# Side-chain swaps in a minibinder against a GTP cyclohydrolase 1 type 2 homolog

The starting design is a 92-residue minibinder, modelled against an exposed strand and nearby helices of a bacterial GTP cyclohydrolase 1 type 2 homolog. Every structure and binding effect described here is a computational prediction, not a measurement.

Target sequence: MAARDDIIAFANELLEVASYPDYGPMGLQVVGVAQVEKIACGVSASRELFERAAAGGAQLLIVHHGLFWERDPRVVGPLMRDRLKALFAADLNLAAYHLALDAHPELGNNAILARELGVAKERRFAEVGFGGRLETPVPITDLSQRVHEVVGRMPLVFAYGGESIERMAICSGGAARHVADAIAEGYDCFLTGEADEPTKHTAKEAGIHFIAGGHYATETAGVQALSGRLAEEFGLDWEFVDLPNPV

Starting binder sequence: MPKMTPEERAEAVEHLEEVAEWLGDDDKLVVFPFGAKGVRPVAVVFDGDTSKLSTSNGIPPLVLDIKEFAGLSDEEIREKFEERYAEYLAEQ

Predicted structure:
């Protein structure tokens, strides 16, 4: 067992959460029991996730997308009420780690994607992503097959770039707008989670490859890496709660 | 020539169903049913010279013209995909 506050303090320092502005509070969002034996993790806060984490015997749930966002009204409406009831019923702690986790050079979604795809993390891209050279230049078809294996679903690929990909930009989740940055910075390919409607036209006109691997699928790795690291540090059990999402 | 598994074909069909709804008549879905050894199939959206889309293994892709799938039900899309896939295998 470990004190919840010790786990949260360690995670906050590890990810340097105070250094990363975000769209909501990061770290502990909802207080539950003081002592933790098991960590659960998932991508997005939801009633189903809370119920499954509790049923699995977790005392701390770590998510990438939390309950509280700065643009939401500061009112507990029916949706928030039912979510909070599920957490309170299990006395379950909820912590969220979003952009600070994405940006982390070892544990973050973008670092893991870069490593698994063979992309050197040569520079920061889009604040939290990474860009750099592939170990060996490849055609889009080979790269897309690697992405399929890594994210576990068939990606959406706009194959309008050149025959050989040397430099790739990566920013998981909902970062399609950053295709403009990938173009301006001279990348051959941009991988994110979702496409926007204009993305096809932009990629074709600029002659860049664009891959949408899935918002969910590109963001499952970071919470697992963080939870595994915390579980190792504090001698705890952990599990990932998979709630598949095609977006 | 290795064959796509039933699960791989179902995944490709589901992808085709999704993209056929919002791609134009000049677009193609270019399916690479077998890539590097042990690698899952991939499909890419393209509207140019598909000979420029190669893999390291040199296996030619299955090229699906989106206009041929326009207006079809999901069942009709699945049936037409399987017909095209069978023709593709026969040509290899």
């Amino acid at each position: 067992m470990a004190a919840r506050d010790d786990i949260i303090a360690f995670a906050n320092e590890l990810l340097e959460v105070a250094s990363y502005p975000d769209y909501g509070p990061m770290g502990l969002q909802v207080v539950g029991v003081a002592q933790v034996e098991k960590i659960a993790c998932g991508v997005s806060a939801s009633r189903e996730l809370f119920e499954r984490a509790a049923a699995g015997g977790a005392q701390l749930l770590i998510v990438h997308h939390g309950l509280f966002w700065e643009r939401d009204p500061r009112v507990v409406g029916p949706l928030m009420r039912d979510r909070l009831k599920a957490l309170f019923a299990a006395d379950l702690n909820l912590a969220a780690y979003h952009l600070a986790l994405d940006a982390h050079p070892e544990l973050g979604n973008n670092a893991i994607l870069a490593r698994e795809l063979g992309v050197a993390k040569e520079r920061r891209f889009a604040e939290v992503g990474f860009g750099g050279r592939l170990e060996t230049p490849v055609p889009i078809t080979d790269l897309s097959q690697r992405v399929h294996e890594v994210v576990g679903r068939m990606p959406l690929v706009f194959a309008y770039g050149g025959e050989s990909i040397e430099r790739m930009a990566i920013c998981s989740g909902g970062a399609a707008r950053h295709v403009a940055d990938a173009i301006a910075e001279g990348y051959d390919c941009f991988l994110t989670g979702e496409a926007d409607e204009p993305t096809k036209h932009t990629a074709k006109e600029a002659g860049i490859h664009f891959i949408a691997g899935g918002h969910y699928a590109t963001e499952t790795a970071g919470v697992q890496a963080l939870s595994g690291r915390l579980a190792e540090e504090f001698g705890l059990d952990w599990e990932f709660v998979d709630l598949p999402n095609p977006v | 020539m290795p064959k796509m598994t039933p699960e791989e074909r179902a995944e490709a069909v589901e992808h085709l169903e999704e993209v056929a709804e919002w791609l134009g008549d000049d677009d193609k879905l270019v399916v690479f049913p077998f890539g590097a050894k042990g690698v899952r199939p991939v499909a890419v959206v393209f509207d140019g010279d598909t000979s420029k889309l190669s893999t390291s293994n040199g296996i030619p892709p299955l090229v699906l013209d989106i206009k041929e799938f326009a207006g079809l039900s999901d069942e009709e899309i699945r049936e037409k995909f399987e017909e095209r896939y069978a023709e593709y295998l026969a040509e290899q």

The binder's second strand pairs with the target through backbone hydrogen bonds from V45 to target V157 and A159. Its first helix lays E11, H15 and W22 over target M154 and L156. On one flank, binder residues 39 to 42 meet the target helix bearing S144, Q145, H148 and E149. On the other, binder D27 and D47 form salt bridges with target K200 and K204, respectively.

All swaps are in the binder. Each variant is built from the best design so far, called the reference, and compared with it.

## R40W and L53V

The R40W/L53V variant shows greatly reduced predicted binding. In the reference, loop residue R40 hydrogen-bonds to target H148 and lies against H148 and E149, while binder L53 only grazes the target. The variant cannot be placed reliably. Losing a positive, hydrogen-bonding side chain beside target E149 is a plausible cause, but the swaps are not separated. Neither is kept.

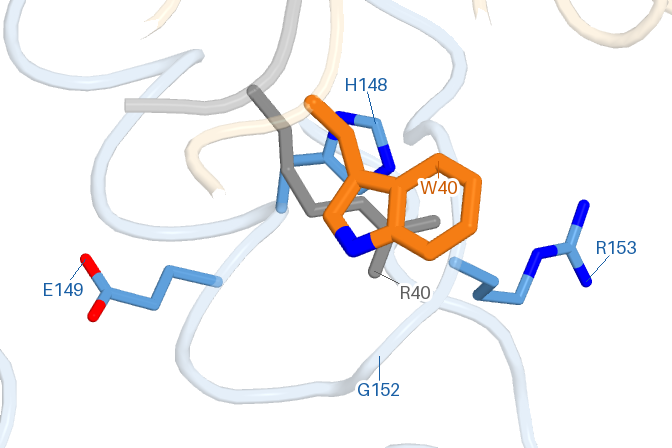
R40W near target H148, E149, G152 and R153, with the old side chain gray, the new one orange and target residues blue. The close-ups each come from a single predicted structure, whose polar contacts are dashed; the discussion ignores those that don't recur across predictions.

## E17Q and F32D

Here E17Q and F32D are examined together, and predicted binding is diminished. Helix position 17 makes no lasting contact with either side chain. On the first strand, F32 rests against target T141, whereas D32 hydrogen-bonds to target Q145. That bond may be poor compensation for lost aromatic packing, although E17Q could also contribute. The reference stands.

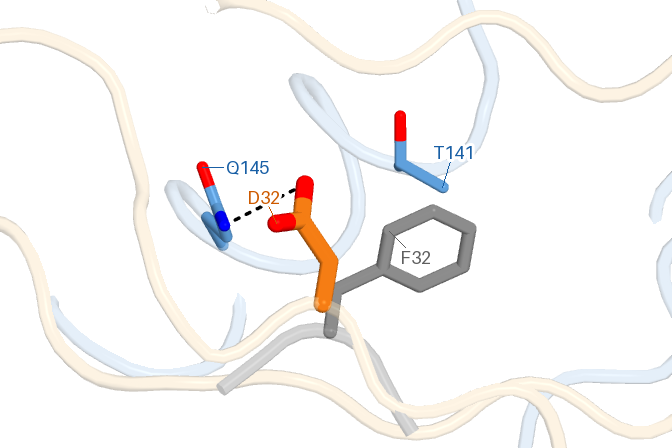
F32D with target T141 and Q145.

## E11D and V42K

Predicted binding for E11D with V42K is far worse than that of the reference. Helix residue E11 originally hydrogen-bonds to target H148 and the M154 backbone, and strand residue V42 fits against target S144 and Q145. No dependable bound arrangement emerges for the variant. Aspartate may be too short to reach, or lysine too long and charged to fit. Both swaps are dropped.

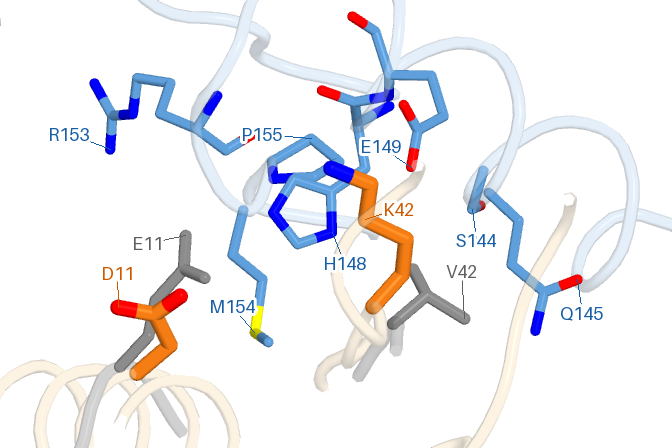
V42K and E11D, laid onto the earlier design's pose, near target S144, Q145, H148 and M154.

## L53N

Our model estimates that L53N diminishes binding. This loop leucine brushes target I140, T141 and A159, while asparagine holds no steady contact. Binder R40 also loses its packing and backbone hydrogen bond with target E149. A nonpolar residue here may help seat the binder despite touching the target so lightly. L53 stays.

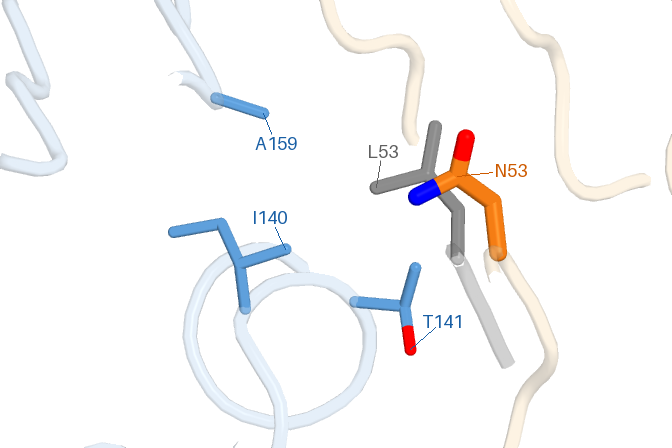
L53N with target I140, T141 and A159.

## A12I and V39E

Set against the reference, the A12I/V39E variant is predicted to bind better. In the first helix, A12 scarcely reaches target M154, whereas I12 packs against it. Loop residue 39 gives up packing on target Q145 and places a negative charge near target E149. The added nonpolar contact plausibly outweighs that repulsion, though neither swap is tested alone. Both enter the reference.

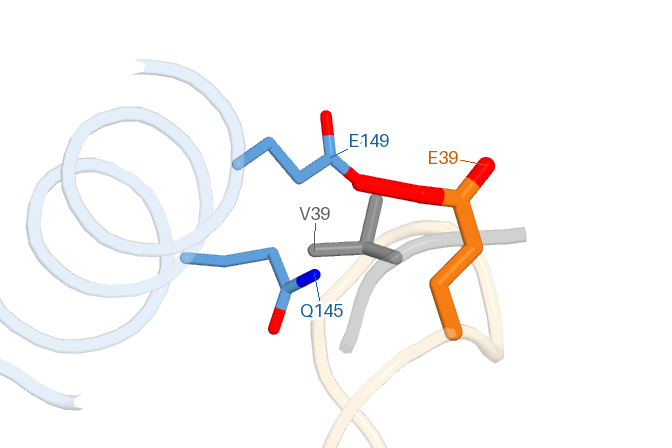
V39E with target Q145 and E149.

## A36N and E39Q

Given A36N and E39Q, the model expects essentially unaltered binding. Q39 removes the like charge near target E149 and rests against target Q145, while loop position 36 loses its faint contact with that same residue. The effects may cancel, or both may be small. The reference keeps A36 and E39.

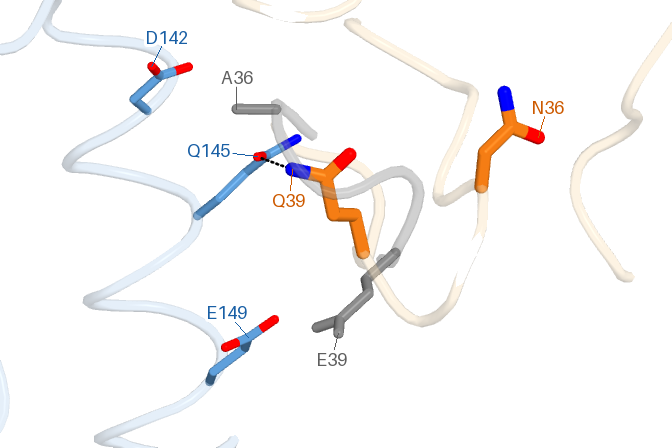
E39Q and A36N with target D142, Q145 and E149.

## D27E

The D27E variant shows improved predicted binding. In this loop, aspartate forms a salt bridge with target K200 alone. Glutamate keeps it, adds another to target K204, and both packs against and hydrogen-bonds to target Y160. One extra methylene appears to bring the same charge within reach of more partners. Binder W22 and D47 also gain packing on target D196 and Y160, respectively. D27E is carried forward.

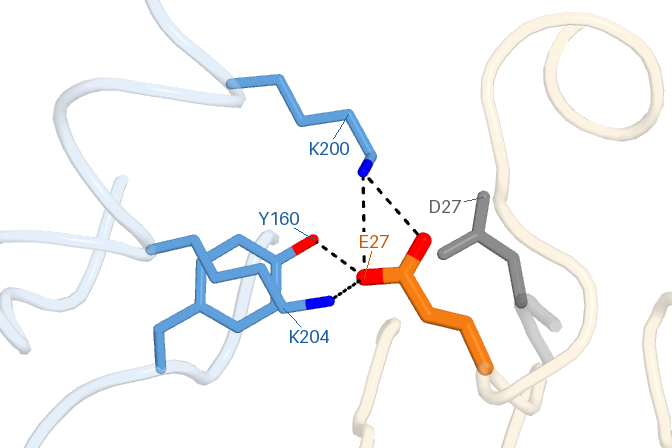
D27E with target Y160, K200 and K204.

## A43I

Here the swap is A43I, and modelled binding is weakened by it. Both side chains on the second strand contact target M154, so the added bulk finds no new partner. Binder F34 even gains a backbone hydrogen bond to target Q145, and the contacts do not explain the decline. A43 is retained.

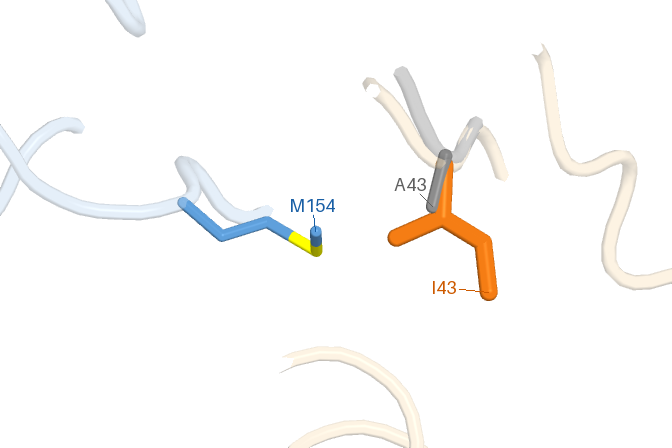
A43I with target M154.

## V45W and S54I

Computed binding for V45W with S54I is far below that of the reference. W45 preserves the strand pairing and valine's contact with target F158, and adds packing on target L156, V157 and K200. Loop residue I54 keeps its backbone bond to target T141 and reaches target P139. These gains leave the loss unexplained, though the bulkier side chains may introduce strain. Neither is adopted.

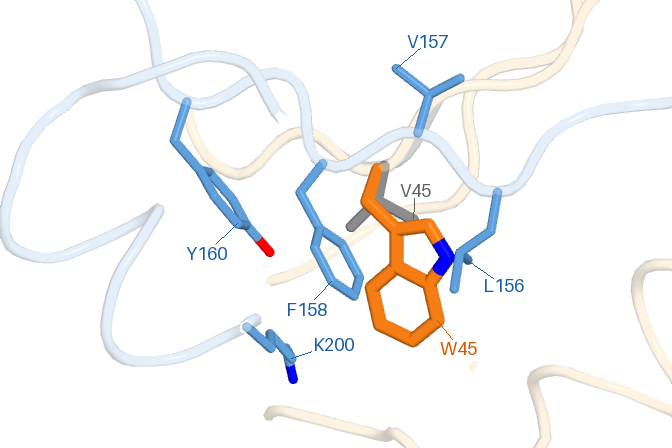
V45W with target L156, V157, F158, Y160 and K200.

## K3N and V44Y

Our model estimates that K3N with V44Y boosts binding. Position 3 has no steady contact before or after. On the second strand, Y44 retains valine's packing on target V157 and A159 and extends to target I140 and T141, making it the likelier contributor, though it is not isolated.

Elsewhere, binder E11 and E14 engage target R153, and binder H15 bonds to the target M154 backbone. Hydrogen bonds from binder E11 to target H148 and from binder S54 to target T141 disappear. Both swaps are kept.

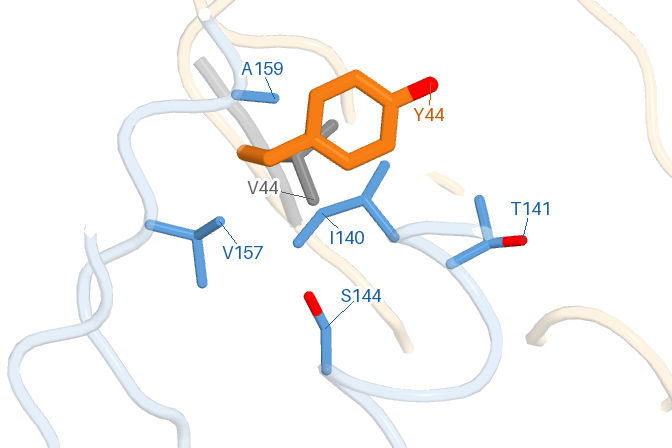
V44Y with target I140, T141, S144, V157 and A159.

## S56P

Compared with the reference, S56P is judged far worse in predicted binding. Loop residue S56 has no persistent target contact in this reference, and proline makes none. Yet binder E11 and E14 lose target R153, and binder H15 loses its bond to target M154, while other contacts form. Proline restricts the backbone and removes its amide hydrogen, so the harm may act through the binder's shape. S56 stays.

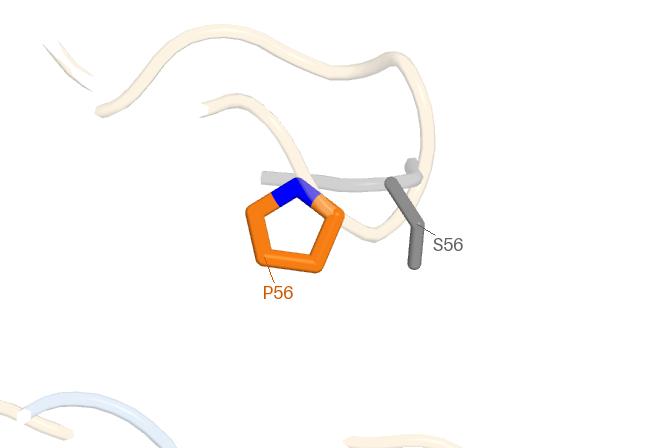
S56P, with no target residue close enough to be drawn.

## F46I

Given F46I, the model expects diminished binding. On the second strand, F46 now only skims target A159, and isoleucine skims target A159 and Y160. Binder H15 loses a hydrogen bond to the target P155 backbone. With so little direct contact, the ring may matter mainly as support within the binder. The swap is discarded.

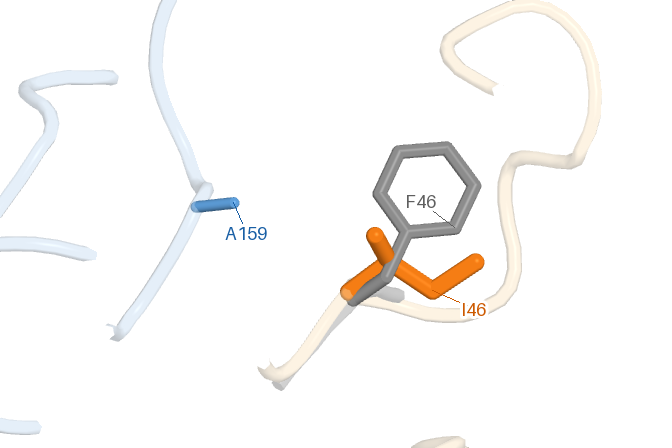
F46I with target A159.

## G24S and F46I

The G24S/F46I variant shows sharply reduced predicted binding. Loop position 24 loses a glancing contact with target K200, and I46 again touches the target only lightly. Binder E11 and E14 let go of target R153, as binder V19 does of target L156. The drop exceeds that of F46I alone, suggesting that glycine's flexibility helps, at least in this pairing. The reference is unchanged.

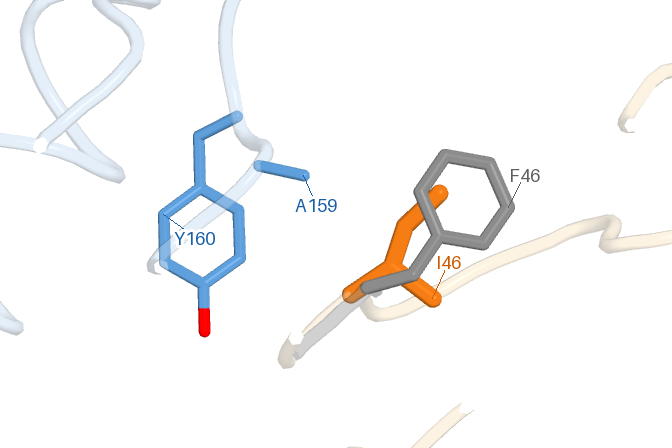
F46I with target A159 and Y160.

## F46I and S54P

Here F46I is examined with S54P, and predicted binding falls steeply. I46 makes the same light contacts, while P54 grazes target T141, which serine does not steadily touch. Binder E18 replaces E14 as the salt-bridge partner of target R153, and binder H15 loses its bond to target M154. Proline appears to add to the cost when I46 is present, but its effect alone is unknown. The pair is set aside.

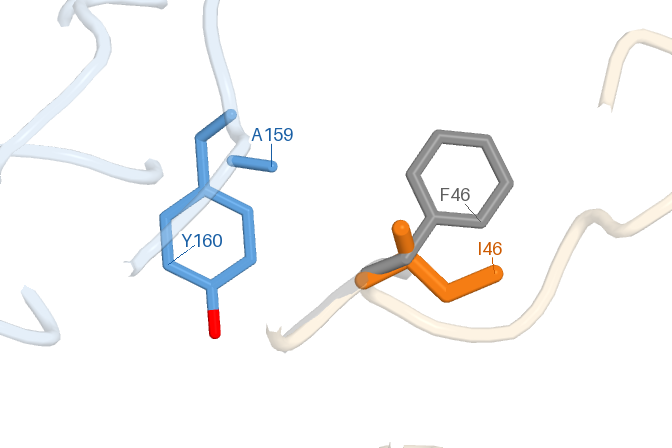
F46I beside target A159 and Y160.

## E14V and W22S

Expected binding for E14V with W22S is far worse than that of the reference. Both swaps strip contacts from the first helix. V14 cannot form the salt bridge to target R153. S22 keeps a backbone bond to target K200 but loses tryptophan's packing across target F158, A195, D196 and E197. Either loss could be costly, and neither swap is kept.

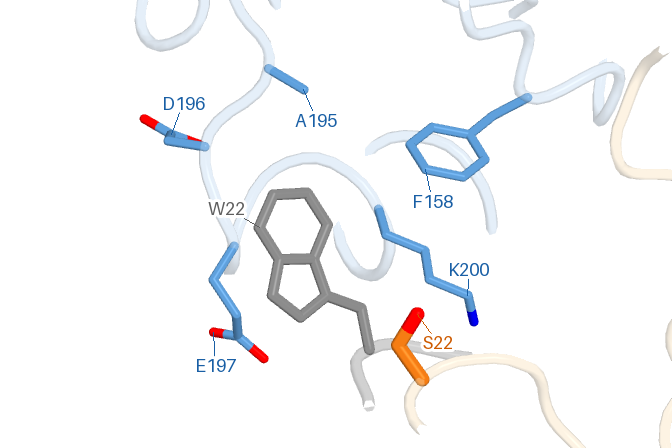
W22S with target F158, A195, D196, E197 and K200.

## E18K and S54P

Our model estimates that E18K with S54P boosts binding. Helix residue E18 brushes target L156 and A195, and K18 only the latter. P54 again grazes target T141. Binder W22 and V42 gain packing on target K200 and S144, respectively, and a hydrogen bond from binder H15 moves from the backbone of target P155 to L156. Binder E27 loses its salt bridge to target K204.

Lysine may suit the acidic target residues D196 and E197, though no salt bridge appears. S54P has now accompanied both a loss and a gain, so the credit stays with the pair. Both are carried forward.

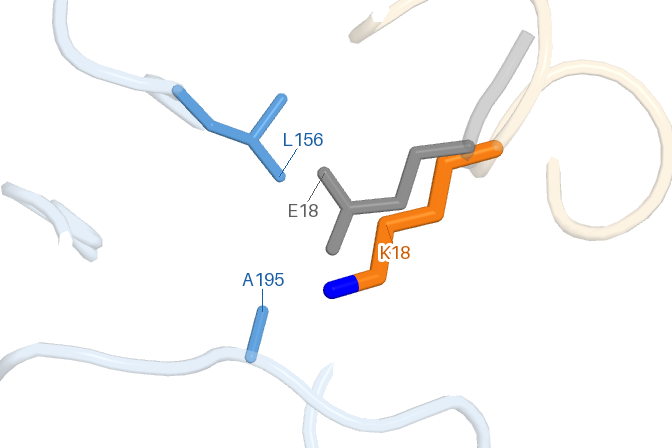
E18K with target L156 and A195.

## E39Y and V42R

Weighed against the reference, the E39Y/V42R variant is predicted to bind far worse. Loop residue E39 now rests on target Q145, and strand residue V42 on target S144 and Q145. After the swaps, the model finds no convincing placement. The echo of V42K suggests that position 42 cannot accommodate a long, positive side chain, although each case includes a second swap. The reference stands.

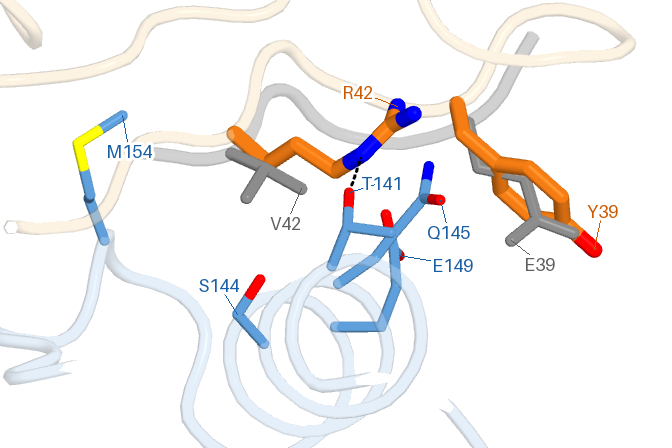
V42R and E39Y near target S144, Q145 and E149.

## The design with K3N, A12I, E18K, D27E, V39E, V44Y and S54P

The best design carries these seven swaps. Its interface is confidently modelled, and its predicted binding is far better than that of the start.

Final binder sequence: MPNMTPEERAEIVEHLEKVAEWLGDDEKLVVFPFGAKGERPVAYVFDGDTSKLPTSNGIPPLVLDIKEFAGLSDEEIREKFEERYAEYLAEQ

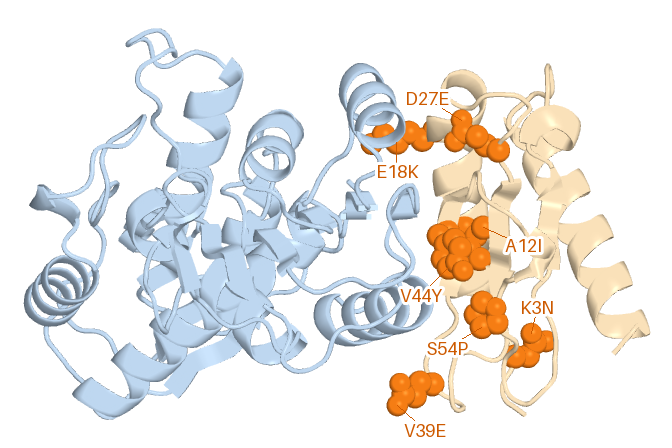
The whole final complex, with the target pale blue, the binder pale orange and side chains that differ from the start as orange spheres.

## What this target wants from a binder

The predictions favor a binder strand paired with target V157 and A159, with compact residues at 42, 43 and 45, tyrosine at 44 reaching target I140 and T141, and phenylalanine at 46. On the first helix, they favor nonpolar I12 against target M154 and a broad aromatic W22 over target F158 and A195 to E197. Several of these preferences rest on paired swaps.

Around that core, the favored polar residues are E11 and E14 by target R153, H15 along the target backbone, and R40 by target H148 and E149. Acidic side chains suit target K200 and K204, with glutamate preferred to aspartate at binder position 27.

The predictions argue against long, positive side chains at 42, extra bulk at 43 or 45, aspartate at 32, asparagine at 53 and proline at 56. Added contacts do not guarantee better predicted binding, and residues that hardly meet the target can still matter.